# Fitting an antibody to a nucleotidyl transferase domain

A protein surface that mixes charged side chains, greasy patches and exposed backbone poses an awkward chemical problem. A binder has to cover the greasy parts while replacing the hydrogen bonds that polar groups would otherwise make with water. Here that surface belonged to a polymerase nucleotidyl transferase domain-containing protein from the Parcubacteria group, and the binder was an antibody Fv.

Target sequence: MSEKEKTSQIIKETLIKNGADFVALFGSFARGNEKAGSDVDILVNFKKPISLFDHAGIEIDLENKTGRKVDLVTEKSLSKYMRPFIMNELVTLYEGR

Starting antibody: VH: QVQLQESGPGLVKPSETLSLTCTVSGFSSFLHTWHWVRQAPGKGLEWLGVIDPYGDSYYNTPFTSRLTISVDTSKNQFSLKLSSVTAADTAVYYCARPEGGALEHWGQGTLVTVSS VL: EIVLTQSPDFQSVTPKEKVTITCRASQSVSQRLHWYQQKPDQSPKLLIKHANQLESGIPSRFSGSGSGTDFTLTINSLEAEDAATYYCQQSNTLPMTFGQGTKLEIK

The predicted pose of the binder on its target:
């Protein structure tokens, strides 16, 4: 299992445990051209809204487990300007019911 | 796993509107983009356009005046309308969904013939 | 619009030989270049994504390389079932575009 696959599994498991019903990667990590120290960009949707405190806590947990800086983006926080660029390149890790 | 299926009339008269529906099954979240691609007989693949789950679309330049793509997320369907068709619009039409920008999931394709 | 030019348009090849197909982009697409196989009366099938990432279930005899403007699809030991038309596609810039295709036939 590659480092990317291991990182992806950690992300998926952590976010499912925190109530996510959709998890995807975008950015350089999703494309497989990440540099050492590149952020991991994650698009997530949660079944129930989470607080800003819980959001920050999940980001810190992911950073500790993956050893990378994490940008955890919710669907609601996607900017209208960036949305077309992000949506077409998503790599889906998990879709729940 | 996600499955895509095109449906619609196989024969359309010149100057009329070609109308197709892509039905998405195998449960896919609303956070994907949905693409249409066509292939004229014996020719290459031609990308037509894309729609996101919010209804925002982008059409390939030759089609901007004739093409409408729409989505109905409540029915897991998206559709294509191409107006003022000619024989040049005869093609197999595919719907597709990308992963990482690569069109990983394709429908089986449906042939639409434009003829009197 | 980014134009993708494949070479060759057509190649007749012997089984077990190495086949190389190229795709040149009119401007950089980074690694957002993908390869498809299409057999008659079938939908395209993704082989390689992001220039060099083999899709799950695709035989290891297929490989991809390149970045920027110059890309290569390689079939290291051609099998009879590999007779098909091959397309490159870029996702760097909308509209997404395809190469014109390369048809491989078995001698």
């Amino acid at each position: 299992m590659s480092e990317k696959e291991k990182t992806s599994q950690i992300i998926k498991e952590t976010l499912i445990k925190n109530g996510a019903d959709f998890v995807a990667l975008f950015g350089s990590f999703a494309r497989g051209n990440e540099k050492a120290g590149s952020d991991v960009d994650i698009l997530v949707n949660f079944k129930k809204p989470i607080s800003l405190f819980d959001h920050a806590g999940i980001e810190i947990d992911l950073e500790n487990k993956t050893g990378r800086k994490v940008d955890l983006v919710t669907e609601k926080s996607l900017s209208k300007y960036m949305r077309p660029f992000i949506m077409n390149e998503l790599v889906t890790l998990y879709e729940g019911r | 796993q996600v499955q895509l299926q095109e449906s619609g009339p196989g024969l359309v008269k010149p100057s009329e509107t070609l109308s197709l529906t892509c039905t998405v099954s195998g449960f896919s979240s609303f956070l994907h983009t949905w693409h249409w691609v066509r292939q004229a007989p014996g020719k290459g693949l031609e990308w037509l356009g894309v729609i996101d789950p919010y209804g925002d679309s982008y059409y390939n330049t030759p089609f901007t005046s004739r093409l409408t793509i729409s989505v109905d997320t409540s029915k897991n369907q998206f559709s294509l309308k191409l107006s003022s068709v000619t024989a040049a619009d005869t093609a197999v039409y595919y719907c597709a969904r990308p992963e990482g920008g690569a069109l990983e999931h394709w429908g089986q394709g449906t042939l639409v013939t434009v003829s009197s | 619009e980014i134009v993708l030019t494949q070479s060759p348009d057509f190649q007749s090849v012997t089984p077990k030989e190495k086949v190389t197909i190229t795709c040149r982009a009119s401007q950089s697409v980074s690694q957002r270049l993908h390869w498809y196989q299409q057999k008659p009366d079938q939908s395209p099938k993704l082989l390689i994504k992001h220039a060099n990432q083999l899709e799950s279930g695709i035989p290891s005899r297929f490989s991809g390389s390149g970045s920027g403007t110059d890309f290569t699809l390689t079939i290291n030991s051609l099998e009879a079932e590999d007779a098909a038309t091959y397309y490159c596609q870029q996702s760097n810039t909308l509209p997404m575009t395809f190469g014109q295709g390369t048809k491989l036939e078995i001698k």

All structures and binding outcomes here were computed, not measured. Antibody residues are labelled heavy or light and numbered sequentially along each chain.

## Heavy H35Y

For heavy H35Y, the model expected binding to fall sharply. Tyrosine hydrogen-bonded to target N88, as histidine had, but nearby heavy T33 lost both its hydrogen bond and its packing with that asparagine. The larger ring probably disturbed the fit around it. The starting design was kept.

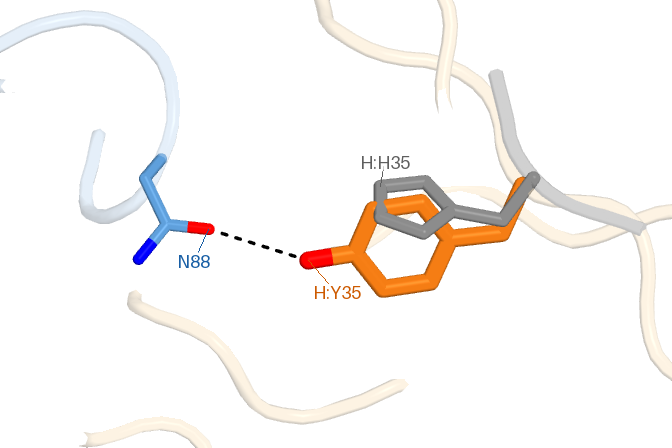
Heavy H35Y beside target N88, with the old side chain gray, the new one orange and the target blue. Each close-up shows one of several predicted models, with close polar atoms joined by dashes; the text goes by what most predictions agree on, which may be fewer bonds.

## Heavy L31H

According to the model, heavy L31H likely enhanced binding. Leucine had rested against target F22, E75 and M87. Histidine lay against target F22, N45 and E75 and hydrogen-bonded to the glutamate, while heavy H32 shifted its packing from target E95 to F22. A polar ring seemed to suit this partly aromatic, partly acidic patch. The mutant became the best design so far.

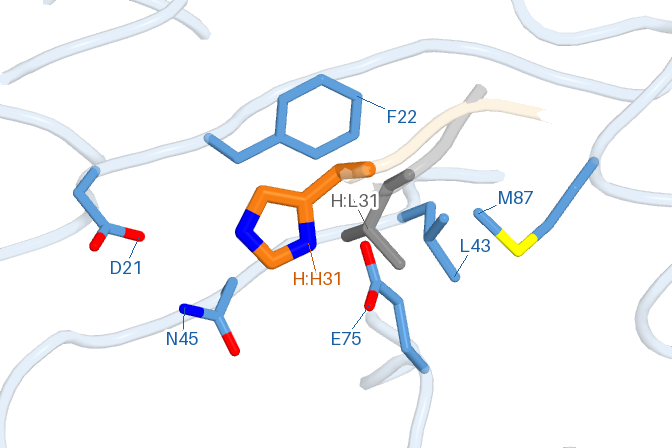
Heavy L31H among target F22, N45, E75 and M87.

## Heavy G100E

With heavy G100E, predicted affinity fell. The backbone hydrogen bond to target L90 survived and glutamate added contact with target V91, but light Q53 lost its bond to the backbone of target R31. Placing a carboxylate against a hydrophobic residue may have cost more than the contact returned. The mutation was dropped.

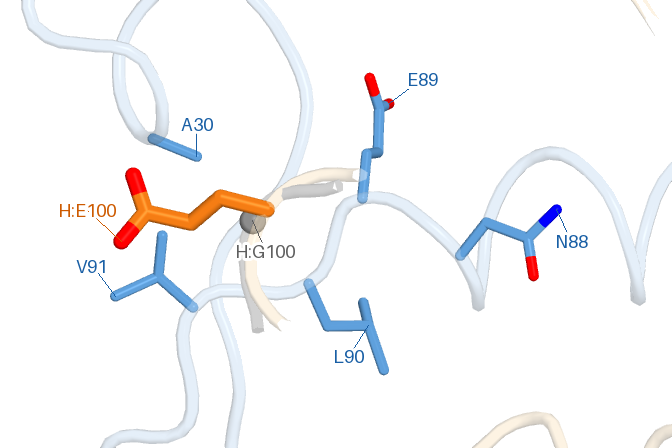
Heavy G100E near target E89, L90 and V91.

## Heavy V50E

Per the model, heavy V50E probably did not alter affinity. Valine had only grazed target N88, whereas glutamate hydrogen-bonded to it. The price of stripping water from a charged group may have cancelled that gain, and valine stayed.

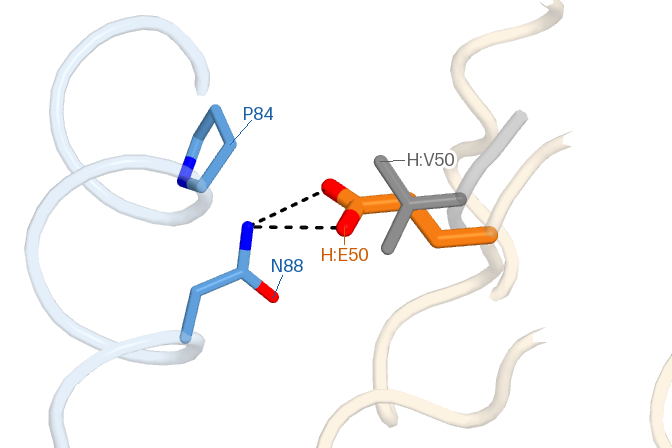
Heavy V50E with target P84 and N88.

## Heavy S29D

Given heavy S29D, modelled binding dropped. Serine had hydrogen-bonded to target E95 through both its backbone and its side chain. Aspartate made neither bond, plausibly because it replaced a hydroxyl donor with a charge that repels glutamate. Serine was retained.

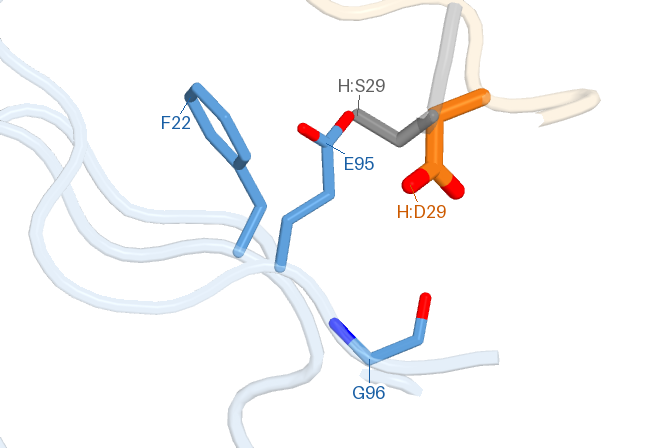
Heavy S29D beside target F22, E95 and G96.

## Light Q31T

Light Q31T was flagged as possibly neutral for predicted affinity. Glutamine and threonine each just brushed target N33, so there appeared to be little to gain or lose at this edge of the interface. The mutation was not kept.

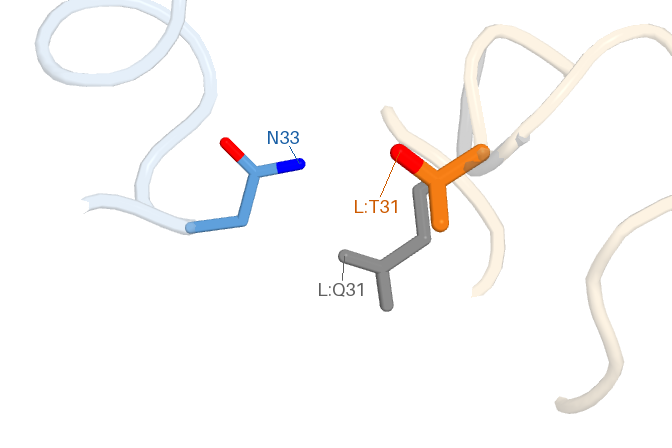
Light Q31T next to target N33.

## Light M96H

For light M96H, the model expected binding to hold. Methionine's packing against target N88 gave way to a hydrogen bond from histidine, while heavy T33 lost its hold on the same residue. This looked like an even trade, and the best design so far was unchanged.

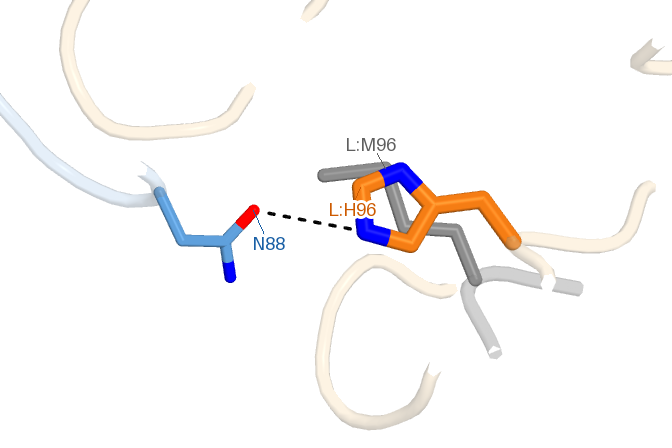
Light M96H alongside target N88.

## Heavy Y54L + light L94I

The model suggested that heavy Y54L + light L94I likely strengthened binding. Heavy L54 gave up tyrosine's hydrogen bond to target E75, but still lay against E75 and R83 and now reached K76. Light I94 added target P84 to the existing contact with F85. Nearby, heavy Y58 gained packing against target P84 and a hydrogen bond to the backbone of K80.

A closer fit may have outweighed the lost bond, though neither mutation was tested alone. Both were carried forward.

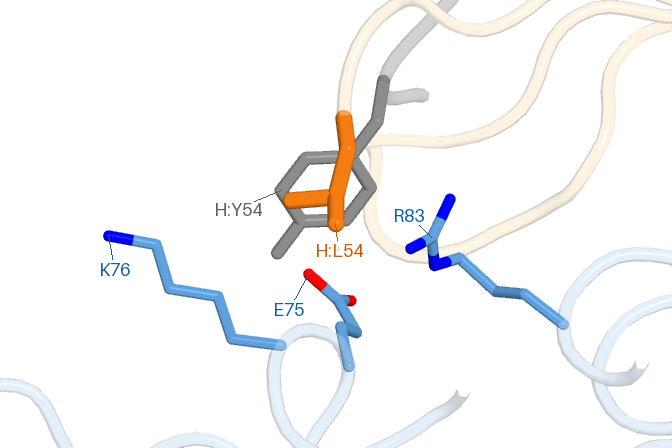
Heavy Y54L among target E75, K76 and R83.

## Heavy E99I + heavy G100K

With heavy E99I + heavy G100K, computed affinity fell steeply. Heavy E99 had hydrogen-bonded to the side chain and backbone of target T92, and heavy G100 to the backbone of target L90. The mutant could not be placed reliably on the target, so its contacts offered no explanation, although an isoleucine side chain cannot make glutamate's bonds. The pair was discarded.

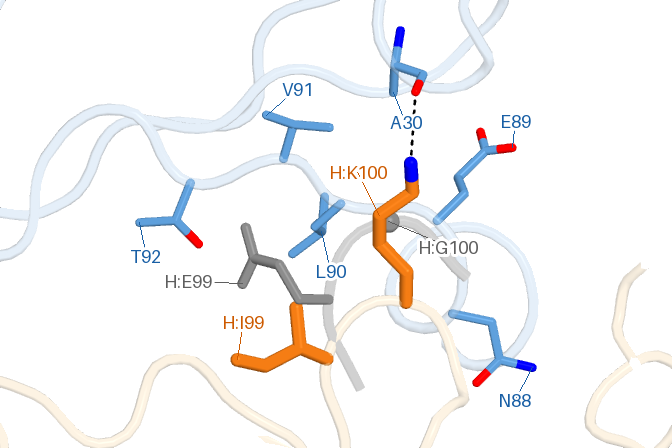
Heavy E99I + heavy G100K near target L90, V91 and T92.

## Heavy T33V

Per the model, heavy T33V probably boosted affinity. Valine kept threonine's packing against target M87 and N88 but lost the hydrogen bond to N88, which gained one from the backbone of heavy G101. The two side chains have similar shapes, so a methyl may have suited the neighbouring methionine better while the asparagine found another partner. This became the best design so far.

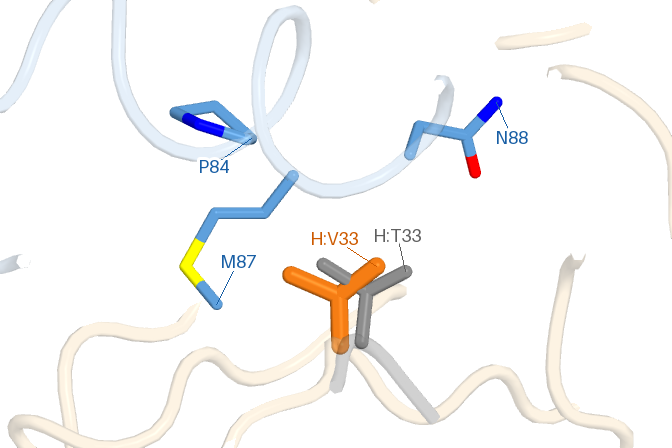
Heavy T33V with target P84, M87 and N88.

## Heavy P98L + light R32Y

Given heavy P98L + light R32Y, predicted binding dropped a long way. Light Y32 replaced arginine's salt bridge to target E89 with a hydrogen bond, though it also removed a positive charge from beside target R31. Heavy L98 still touched target N88, but heavy V33 lost its packing there and heavy H35 its hydrogen bond. Either the missing salt bridge or a reshaped loop could have been responsible. Neither mutation was kept.

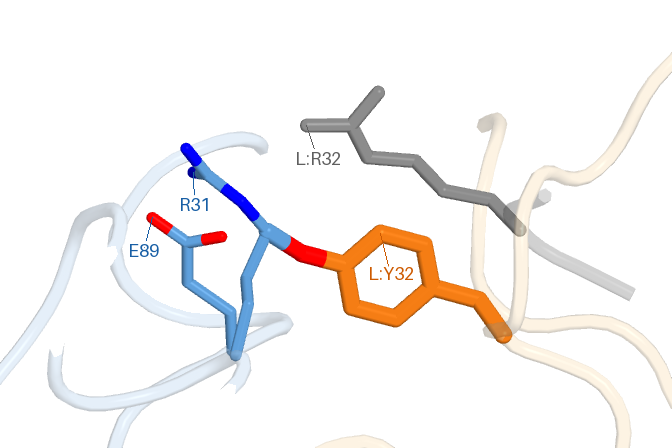
Light R32Y beside target R31 and E89.

## Heavy H31V

The model flagged heavy H31V as a possible loss of affinity. Histidine by now hydrogen-bonded to both target N45 and E75. Valine still touched target F22 and N45, but made neither bond and no longer reached E75. Like the earlier comparison with leucine, this suggested that hydrophobic contact alone fell short here. Histidine stayed.

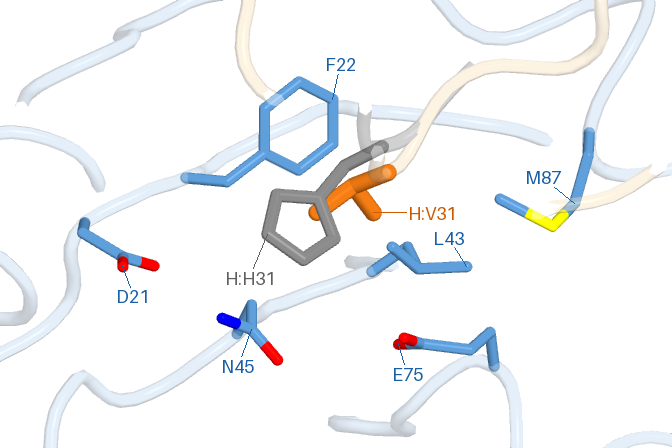
Heavy H31V among target F22, N45, E75 and M87.

## Heavy G100A + light N92L

For heavy G100A + light N92L, binding was expected to stay level. Alanine preserved the backbone bond to target L90, and light L92 made only glancing contact with target F85, as asparagine had. A methyl seemed tolerable at heavy position 100, at least in this pairing, but the pair was not adopted.

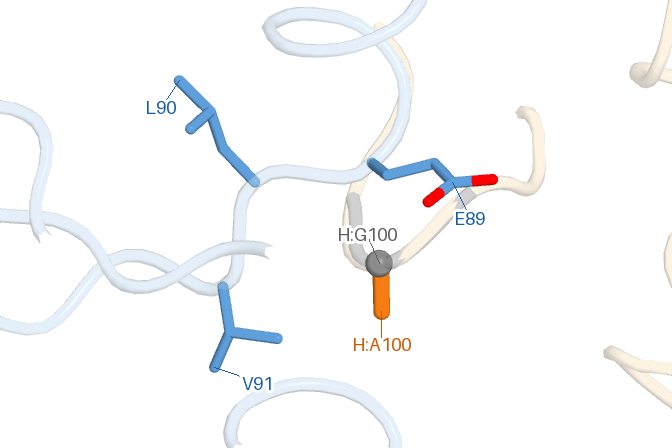
Heavy G100A near target E89, L90 and V91.

## Heavy H32D + heavy D56I

By the model's account, heavy H32D + heavy D56I likely diminished binding greatly. Heavy H32 had leaned on target F22 and hydrogen-bonded to E95, whereas aspartate found no lasting contact, perhaps repelled by that glutamate. Heavy I56 lost aspartate's salt bridge to target R83 and its contact with K80. With both sites disrupted at once, the blame could not be divided. The pair was rejected.

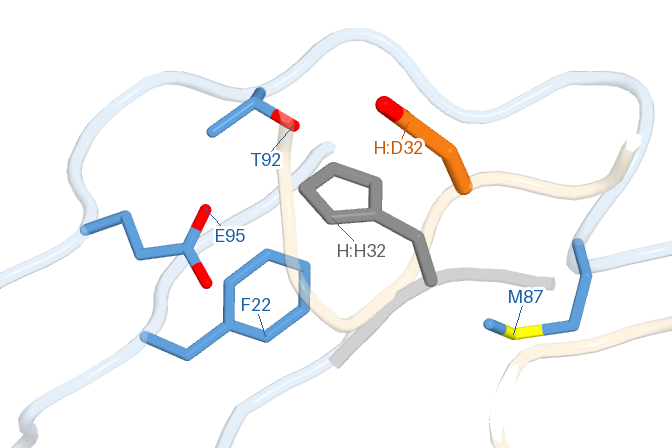
Heavy H32D with target F22, M87, T92 and E95.

## Heavy E99L

With heavy E99L, modelled affinity declined. Glutamate's hydrogen bonds to target T92 disappeared, and leucine merely skimmed target L90, V91 and T92. This stretch apparently needed a hydrogen-bond acceptor more than a hydrophobic neighbour, so glutamate remained.

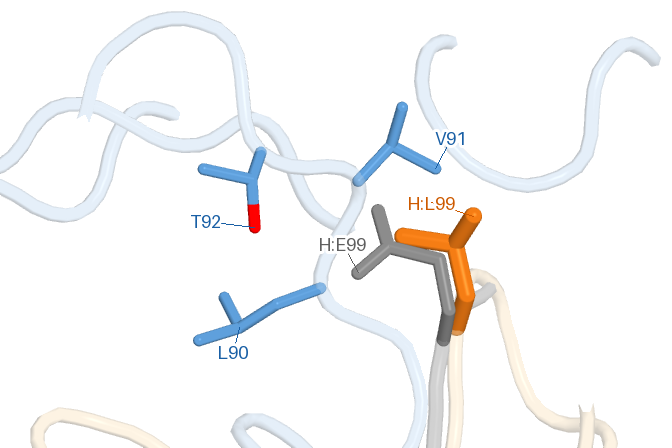
Heavy E99L along target L90, V91 and T92.

## Heavy G100V

Per the model, heavy G100V probably lowered affinity by a wide margin. Valine kept the backbone bond to target L90 and added contact with V91, but neighbouring heavy E99 lost its hydrogen bonds to target T92. A side chain branching so near the backbone may have distorted a loop that could accommodate alanine. Glycine was kept.

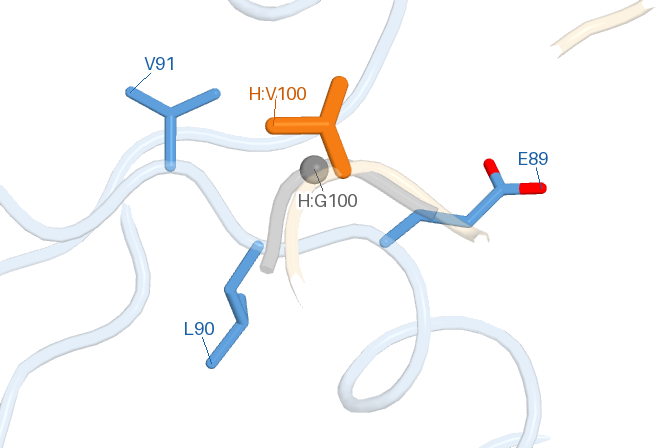
Heavy G100V beside target E89, L90 and V91.

## Heavy L31H + heavy T33V + heavy Y54L + light L94I

The best design overall carried these four mutations. It was predicted to bind far better than the starting antibody, and its interface was modelled with confidence.

Final antibody: VH: QVQLQESGPGLVKPSETLSLTCTVSGFSSFHHVWHWVRQAPGKGLEWLGVIDPLGDSYYNTPFTSRLTISVDTSKNQFSLKLSSVTAADTAVYYCARPEGGALEHWGQGTLVTVSS VL: EIVLTQSPDFQSVTPKEKVTITCRASQSVSQRLHWYQQKPDQSPKLLIKHANQLESGIPSRFSGSGSGTDFTLTINSLEAEDAATYYCQQSNTIPMTFGQGTKLEIK

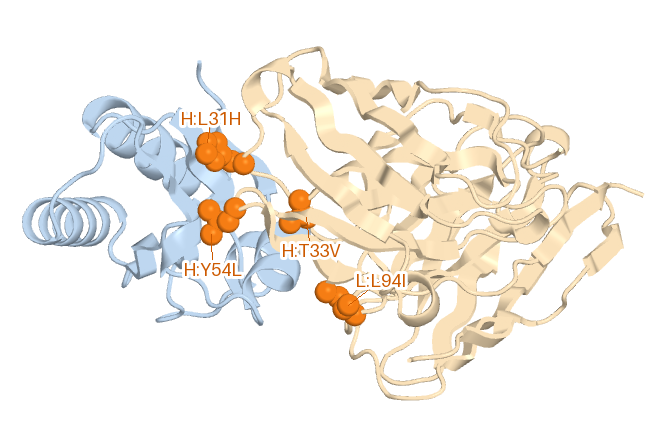
The whole final complex, with the target pale blue, the antibody pale orange and the mutated side chains as orange spheres.

## What this target wants from a binder

The predictions favored well-matched partners for the target's polar groups. Target E95 took hydrogen bonds from heavy S29 and H32 and a salt bridge from heavy R97. Target R83 paired with the acidic heavy D52 and D56, target E89 with the basic light R32, and target T92 with the carboxylate of heavy E99. At heavy position 31, a ring able to both pack and hydrogen-bond did better than leucine or valine.

Along the target helix from R83 to N88, they favored compact hydrophobic side chains: valine at heavy 33 and, tested together, leucine at heavy 54 and isoleucine at light 94. Heavy H35 supplied a hydrogen bond to target N88, while heavy G100 and G101 met the target backbone directly.

The changes to avoid, by these predictions, were acids facing target E95, a hydrophobic residue at heavy 99, tyrosine at heavy 35 and side chains bulkier than alanine at heavy 100. A new contact often brought no predicted benefit when another residue had to give one up.